Interviewer: The target is a bacterial HTH MarR-type domain-containing protein, and the site mixes greasy helical surfaces with charged and polar groups. How does a 73-residue minibinder cover the one while satisfying the other?

The target reads: MQSTEGIQMADDDRLIYLIFTAQQKLRTHLGNVMMRKNIKVTPAQAGILFLLAEKGGRTMSELSQILSIDNSTITGLVDRLEKAGLVRRNASPHDRRASHVYVSPAGIQETEKAKRVVKKVNREIKDGFTAEELASFKKILESFFQKFNAASRQE

The starting binder reads: MSERTRRRLQKIFDQAARDLGIAPFSDAHIERAYQHYRRQGYSDERIVQILDVEVNAKYGLQWGRLVGLLINR

The two are predicted to dock like this:
């Protein structure tokens, strides 16, 4: 059996498998880097903190709408961050029944650490490839938004 | 649902919660997800396969949306 030709071409033509595996490896790597750098948040939690650092005073419903993420997930993220002292909830000056979420100074610090790690990892994805290879890769990934968009089935 | 099926579903849902950094999904939440397909007549094995795909797709997408904020801003 000609191992070099058969192994690489035959086994790696499983694009569905490669896409799912690559995504899982990237998520695990990013979580591990955050842990090794003693960052107190997950990458997903850092995303919420970054949004709140840009503009505080958002409600859970506003966060859910901005991110297109269900309310239960947003609530779960905010609850964990509040328990960790990285956000706080205050009543709105315009609506005393709605609570608004603000990032704490500690939350800002964790967000900046996380942002540097995520940007470094994004650069690591690019390392070792030409600009043409990366442009082709991005084009292929972006084609999924059009080919497999749930809204396009209504067309 | 069998104890084996319960453990497999718990594992699937727990991983999604850990990746996002939220509290584990409640037993009631997982039971409702199971019953949705059980009422349609799917076997336990099939339900585990369906929910493995659905849970990973839904919360993987949410993970990507949240992490993407850190790169573009």
């Amino acid at each position: 059996m000609q191992s070099t030709e058969g192994i690489q071409m035959a086994d790696d033509d499983r694009l569905i498998y490669l896409i799912f595996t690559a995504q899982q490896k990237l998520r695990t790597h990013l979580g591990n880097v955050m842990m090794r750098k003693n960052i107190k948040v997950t990458p997903a939690q850092a995303g919420i903190l970054f949004l709140l650092a840009e503009k505080g005073g958002r409600t859970m419903s506003e966060l859910s709408q901005i991110l297109s993420i269900d309310n239960s997930t947003i609530t779960g993220l905010v609850d964990r961050l509040e328990k960790a002292g990285l956000v706080r909830r205050n009543a709105s000056p315009h609506d005393r029944r709605a609570s608004h979420v603000y990032v704490s100074p500690a939350g800002i610090q964790e967000t900046e650490k996380a942002k540097r790690v995520v940007k470094k990892v994004n650069r690591e994805i690019k390392d070792g490839f030409t600009a043409e290879e990366l442009a082709s890769f991005k084009k292929i990934l972006e084609s999924f938004f059009q080919k497999f968009n749930a809204a396009s089935r209504q067309e | 649902m069998s104890e084996r099926t319960r453990r497999r579903l718990q594992k699937i849902f727990d991983q999604a919660a850990r990746d996002l950094g939220i509290a584990p999904f409640s037993d009631a939440h997982i039971e409702r997800a199971y019953q949705h397909y059980r009422r349609q007549g799917y076997s336990d094995e099939r339900i585990v396969q369906i929910l493995d795909v659905e849970v990973n797709a839904k919360y993987g997408l949410q993970w990507g949306r949240l992490v993407g904020l850190l790169i573009n801003r």

Designer: Mainly with its third helix, helped by the end of its first helix and the following loop. All structures and binding outcomes here come from computer prediction, with nothing measured. Every replacement is in the binder, and the best design so far is the parent.

Interviewer: R18 grazes target T42, Q62 lies against target I69 and hydrogen-bonds to T73, and I71 meets target V118 and N122. Do R18A, Q62Y and I71F disrupt association?

Designer: No, predicted association is promoted, and this variant becomes the parent. Y62 adds hydrogen bonds to target D70, including its backbone, while A18 and F71 keep the old contacts. Tyrosine's ring and hydroxyl plausibly suit this mixed surface, though the credit is shared.

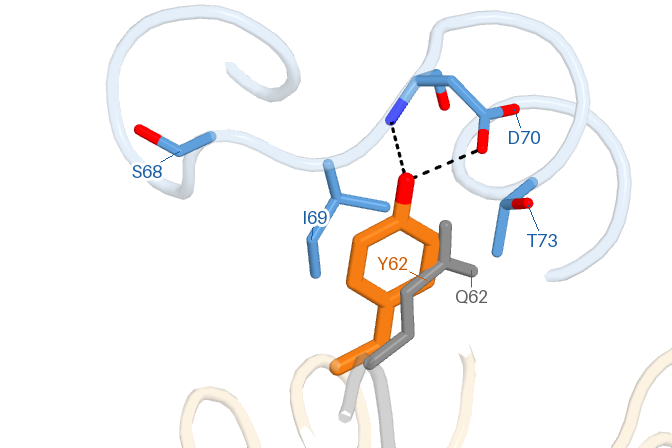
Q62Y beside target I69, D70 and T73, with the old side chain gray, the new orange and the target blue. Dashes in these pictures mark polar contacts in a single prediction; the text goes by what most predictions agree on, which may be fewer bonds.

Interviewer: Q15 has no steady partner, Y59 brushes target T73, and L70 nestles among target A46, G47, F50 and V118. Should I worry about Q15N, Y59W and L70P?

Designer: Yes, binding is predicted to worsen sharply. W59 leans on target T73 and N15 stays free, but P70 loses leucine's contacts. Proline probably also distorts the helix.

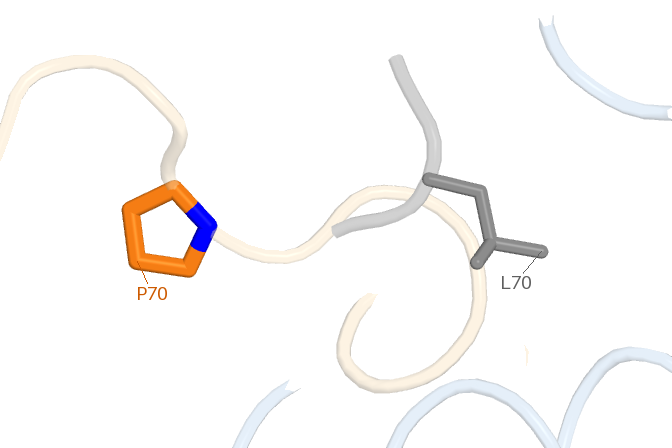
L70P, with the old binder laid onto the new pose and no target residue close enough to draw.

Interviewer: Characterise L20A, A23G and L70M. L20 hydrogen-bonds to target T42's backbone or side chain through a main-chain interaction, A23 skims target R80, and L70 fills that hydrophobic patch.

Designer: Very unfavourable: modelled binding suffers. M70 reaches further, to target A114 and K115, but the T42 bond disappears, and a backbone bond with target R80 passes from binder I22 to G23. The loop may have shifted.

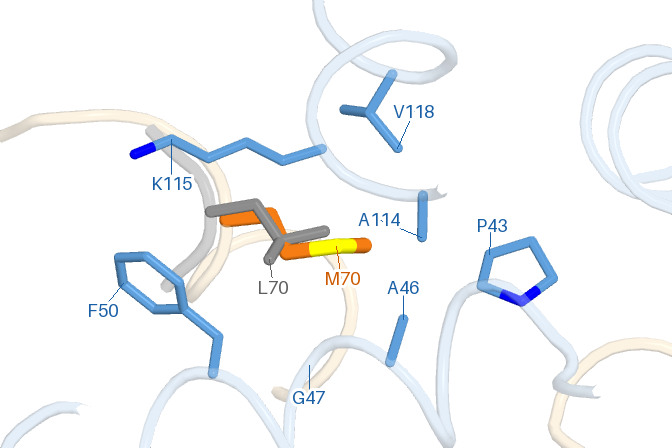
L70M among target A46, G47, F50, A114, K115 and V118.

Interviewer: G60 is near target Q23 and R27, F71 rests on target V118 and N122, and R73 grazes target E54. Could G60V, F71E and R73K cost some grip?

Designer: Yes, the predicted grip loosens. V60 meets target R27 and K73 finds no partner. E71 hydrogen-bonds to target N122 but abandons V118, probably a poor trade for nonpolar contact.

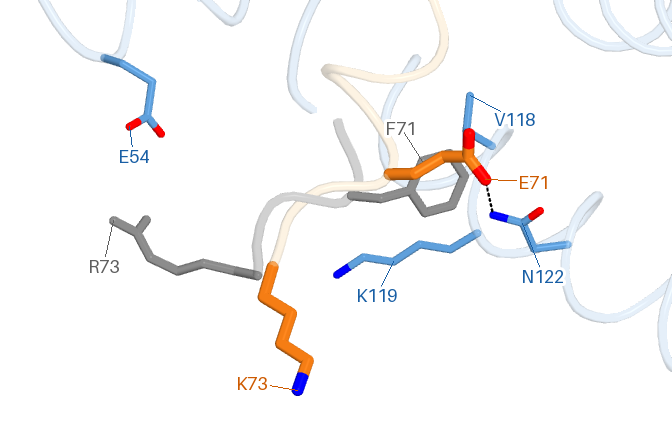
F71E and R73K with target E54, V118 and N122.

Interviewer: D19 pairs with target R27, I22 covers target G76 and L77, and Y62 bonds to target D70. Is binding preserved with D19E, I22L and Y62D?

Designer: No, it's greatly reduced in the prediction, which yields no reliable complex. Replacing the ring with an acid beside target D70 could cause repulsion.

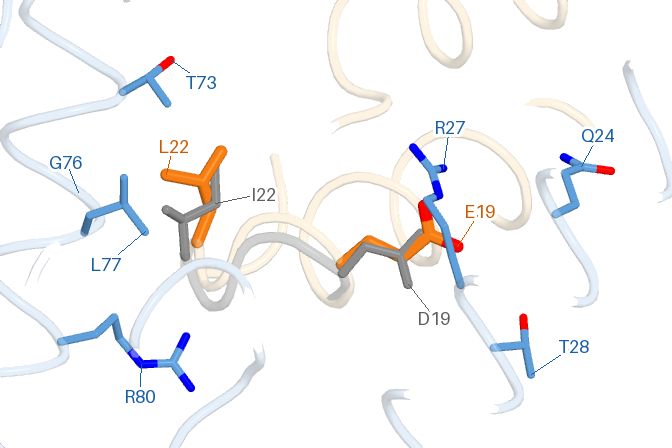
I22L and D19E laid onto the earlier pose, near target R27, G76 and L77.

Interviewer: A23 and N56 lightly touch target R80 and Q24 respectively, and L69 sits against target G47 and L67. Does the A23Q, N56A, L69Q variant hold more tightly?

Designer: Seemingly not; its computed grip stays similar, so the parent stands. A56 loses its slight contact, while Q23 and Q69 keep theirs. Position 69 apparently accepts a polar side chain.

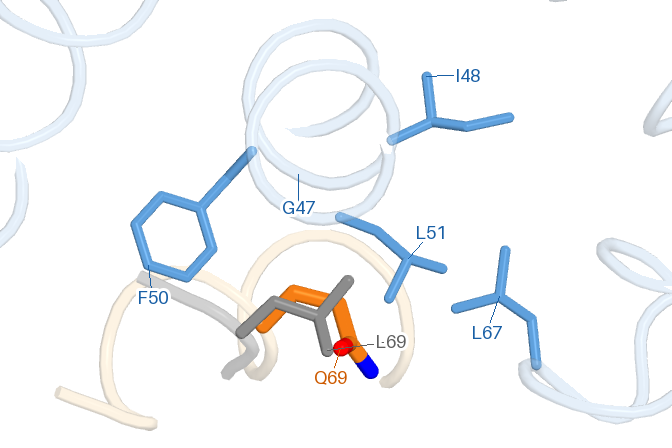
L69Q beside target G47 and L67.

Interviewer: G21 makes a backbone bond with target Q45, W63 lies on target R27 and L30, and V67 meets target P43. Do G21K, W63V and V67M disrupt association?

Designer: Yes, predicted association is badly disrupted. M67 adds target A44, but V63 loses tryptophan's contacts and K21 brings positive charge near target R80. Binder D19 and L20 also lose their bonds, so several causes are plausible.

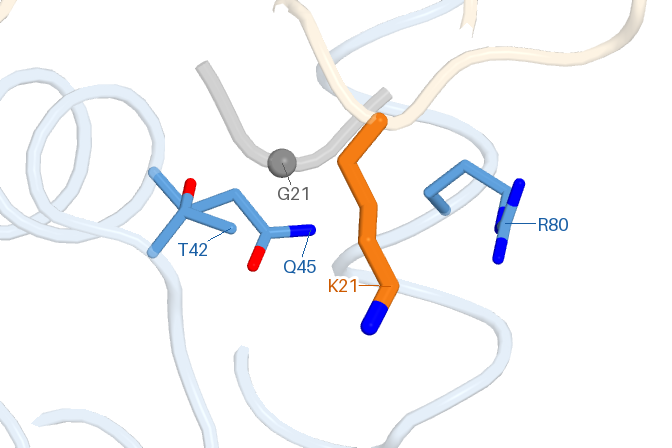
G21K near target T42, Q45 and R80.

Interviewer: I'm worried about A18Q, D19Q and L69T. A18 skims target T42, D19 has its salt bridge to target R27, and L69 contacts target G47 and L67. Should I be?

Designer: No, they seem to leave predicted binding alone, and the parent stays. Q18 still skims T42, Q19 hydrogen-bonds to R27, and T69 bonds to G47's backbone and touches target L51. Those hydrogen bonds may offset the lost salt bridge.

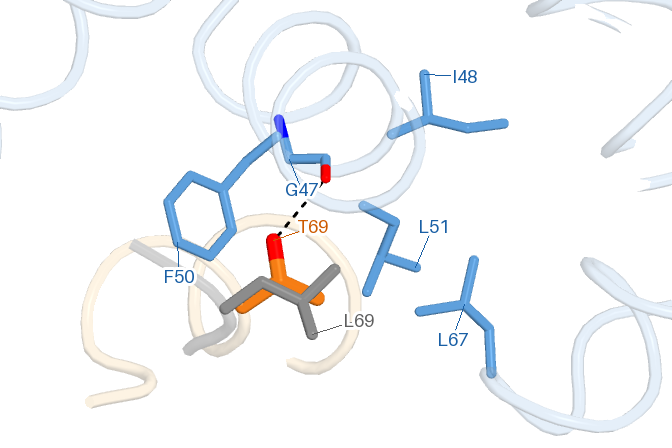
L69T beside target G47 and L51.

Interviewer: Characterise D52N, R65L and L66V. D52 has no steady contact, R65 bonds to target S68's backbone, and L66 sits among target A44, I48 and I69.

Designer: Strongly unfavourable: predicted binding suffers, with no dependable placement. Leucine cannot supply arginine's hydrogen bond, and valine may be too short for the hollow.

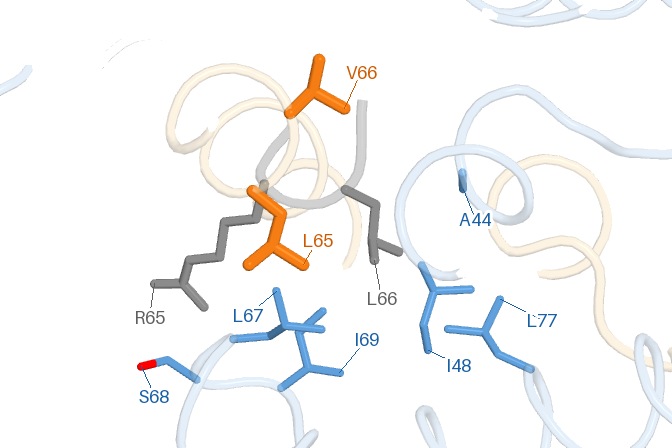
L66V and R65L laid onto the earlier pose, near target A44, I48, S68 and I69.

Interviewer: Could A23Y, R65E and L66Y cost grip? A23 is beside target R80, R65 holds target S68, and L66 occupies that hollow.

Designer: Yes, the modelled grip loosens drastically, and the pose is uncertain. Tyrosine may overfill the hollow, and glutamate cannot donate a hydrogen bond.

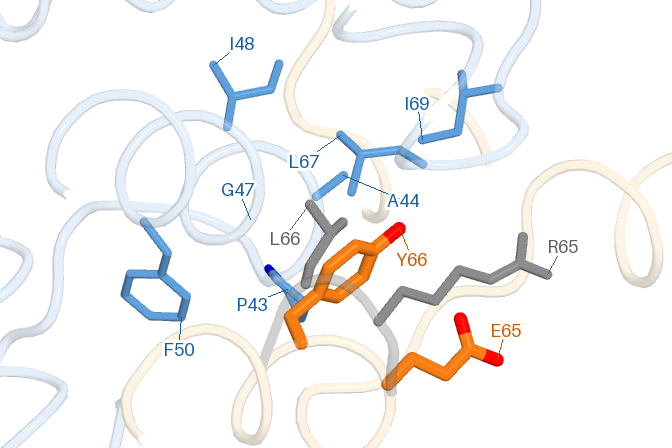
L66Y and R65E with target A44, I48 and I69.

Interviewer: Is binding preserved with D19R, R65M and L69K, given the parent's respective contacts with target R27, S68, and G47 and L67?

Designer: No, it's predicted to be reduced. K69 keeps its neighbours and adds target L51, but M65 loses the hydrogen bond, and R19 faces R27 with like charge. Either could explain the decline.

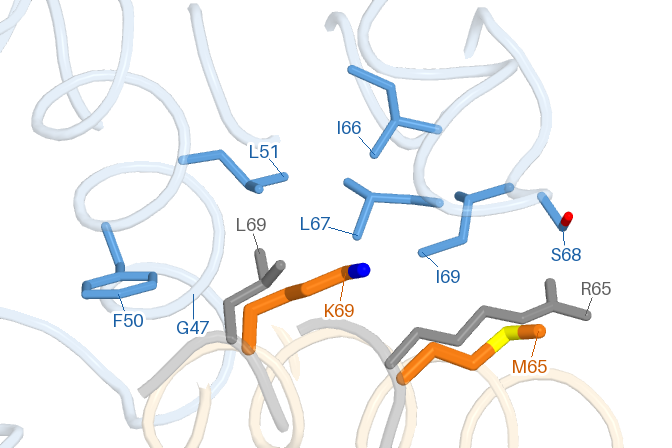
L69K and R65M near target G47, L51, L67 and S68.

Interviewer: D19 pairs with target R27, G21 bonds to target Q45, and L69 touches target G47 and L67. Does the D19E, G21E, L69N variant hold more tightly?

Designer: Seemingly not; its predicted grip loosens greatly. E19 keeps the salt bridge and E21 gains one with target R80, but N69 loses L67. As with G21K, the backbone bonds to target T42 and Q45 vanish, suggesting that this loop needs glycine.

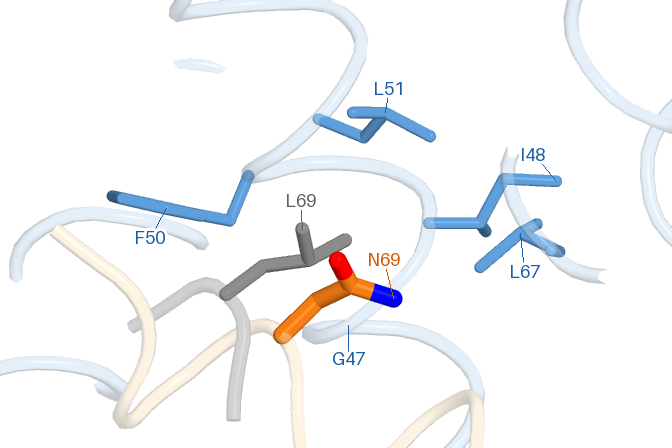
L69N with target G47 and L67.

Interviewer: L20 bonds to target T42, while K58 and Y62 both engage target D70. Do L20P, K58Q and Y62F disrupt association?

Designer: Yes, severely, in a prediction that settles on no clear arrangement. Losing both charge and hydroxyl probably leaves D70 unpartnered, and proline may bend the binder's backbone.

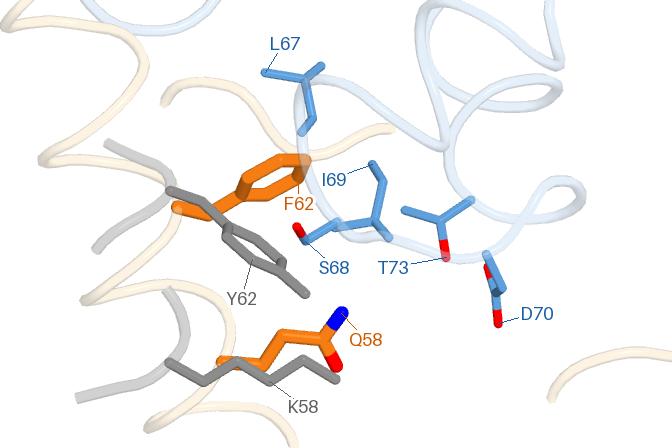
Y62F and K58Q near target I69, D70 and T73.

Interviewer: K11 has no steady partner, and A18 and Y59 only brush target T42 and T73. Should K11E, A18I and Y59D worry me?

Designer: Yes, binding is predicted to worsen greatly, with no trustworthy pose. Such slight contacts don't explain it; perhaps the binder's own fold suffers.

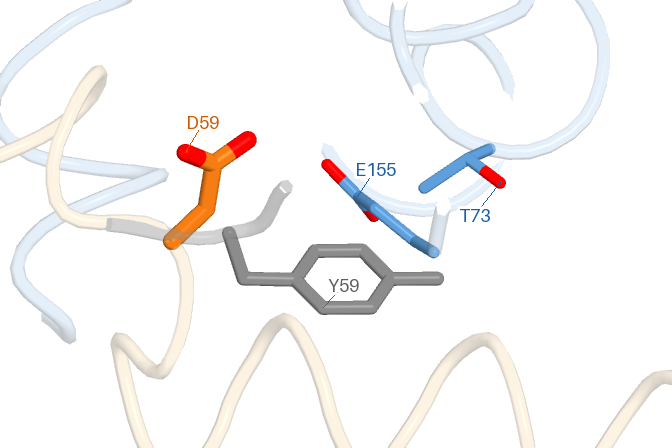
Y59D with target T73 and E155.

Interviewer: Characterise N56A, L66P and L70V. N56 grazes target Q24, while L66 and L70 cover the nonpolar stretch around target A44 to F50.

Designer: Highly unfavourable: computed binding suffers, and no convincing complex emerges. N56A was tolerated earlier, so suspicion falls on shrinking both leucines and putting proline in the helix.

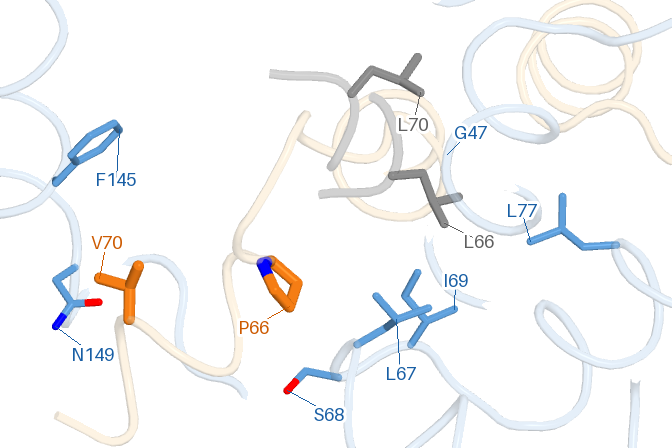
L66P and L70V laid onto the earlier pose, near target G47, L67, I69 and L77.

Interviewer: I22 covers target G76 and L77, L66 sits against target A44, I48 and I69, and L69 meets target G47 and L67. Could I22V, L66F and L69I cost grip?

Designer: Yes, the predicted grip loosens markedly, leaving the placement unresolved. All three remain hydrophobic, so shape probably matters too.

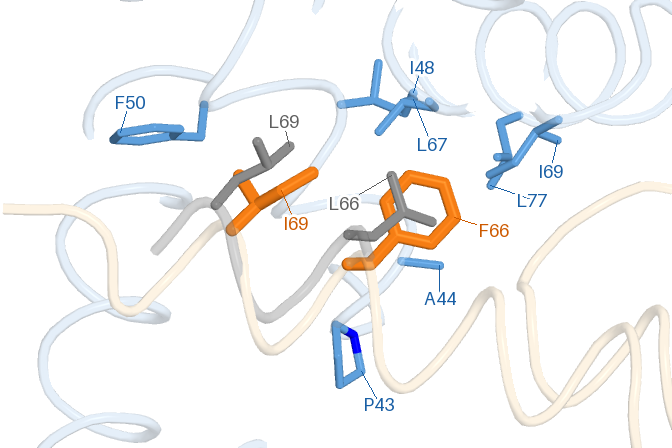
L66F and L69I near target A44, I48, L67 and I69.

Interviewer: Is binding preserved with N56R, Y62R and L66I? N56 brushes target Q24, Y62 bonds to target D70, and L66 fills its hollow.

Designer: No, it's predicted to fall steeply, without a credible pose. Arginine could in principle pair with D70, but lacks the ring, and isoleucine's earlier branching may fit the hollow poorly.

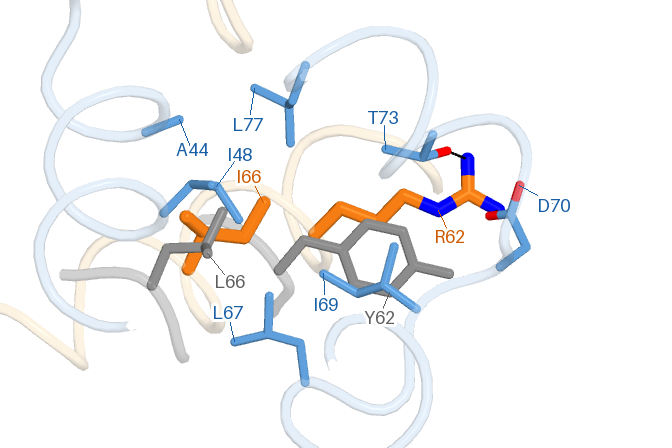
L66I and Y62R near target A44, I48, I69 and D70.

Interviewer: A16 has no steady contact, A23 skims target R80, and R73 grazes target E54. Does the A16P, A23D, R73Q variant hold more tightly?

Designer: Seemingly yes, by prediction, and it becomes the parent. D23 forms a salt bridge with R80, while P16 and Q73 have no steady partners. The charge pair is the likeliest reason, though it isn't isolated.

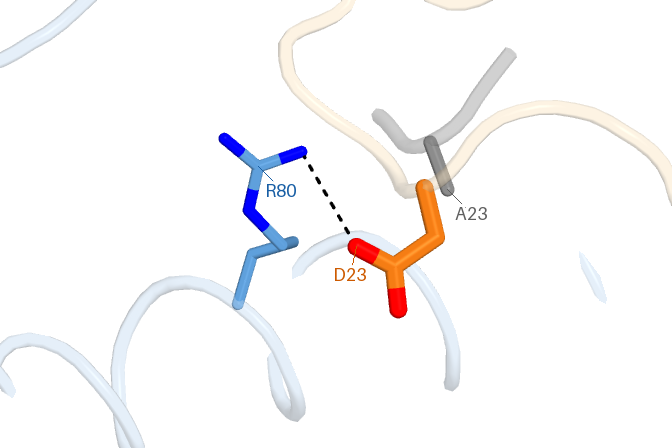
A23D beside target R80.

Interviewer: A57 and G64 lack steady contacts, and N72 brushes target F50. Do A57N, G64M and N72R disrupt association?

Designer: No, predicted association is essentially unaffected, so the parent stays. N57 remains free, while M64 and R72 only graze target Q23 and E54, probably too lightly to matter.

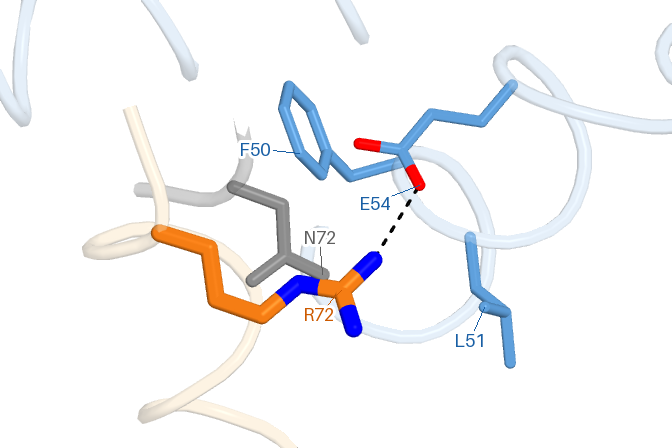
N72R near target F50, L51 and E54.

Interviewer: Which design comes out best?

Designer: The one carrying A16P, R18A, A23D, Q62Y, I71F and R73Q. It is predicted to bind far better than the start, with a confidently modelled interface.

Its sequence is: MSERTRRRLQKIFDQPAADLGIDPFSDAHIERAYQHYRRQGYSDERIVQILDVEVNAKYGLYWGRLVGLLFNQ

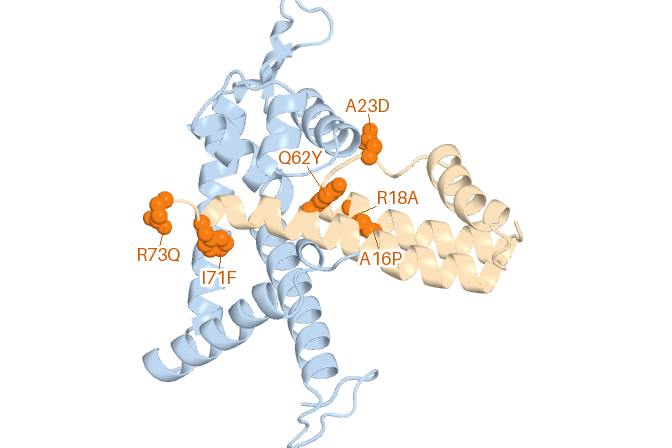
The whole final complex, target pale blue and binder pale orange, with side chains that differ from the start as orange spheres.

Interviewer: What does this target want from a binder?

Designer: The predictions favour a nonpolar helical face: leucines at binder positions 66 and 70 against the target's A44 to F50 stretch, W63 on target R27 and L30, and F71 on target V118. Around it, they favour K58 and Y62 for target D70, R65 for target S68's backbone, an acid or glutamine at 19 for target R27, and aspartate at 23 for target R80. L20, G21 and I22 are best kept for the loop's backbone bonds, while position 69 is more forgiving.

Since replacements came in groups, individual blame is inferred. Still, the predictions argue against reshaping those two leucines, putting proline in the third helix, adding a side chain at 21, or setting like charges face to face.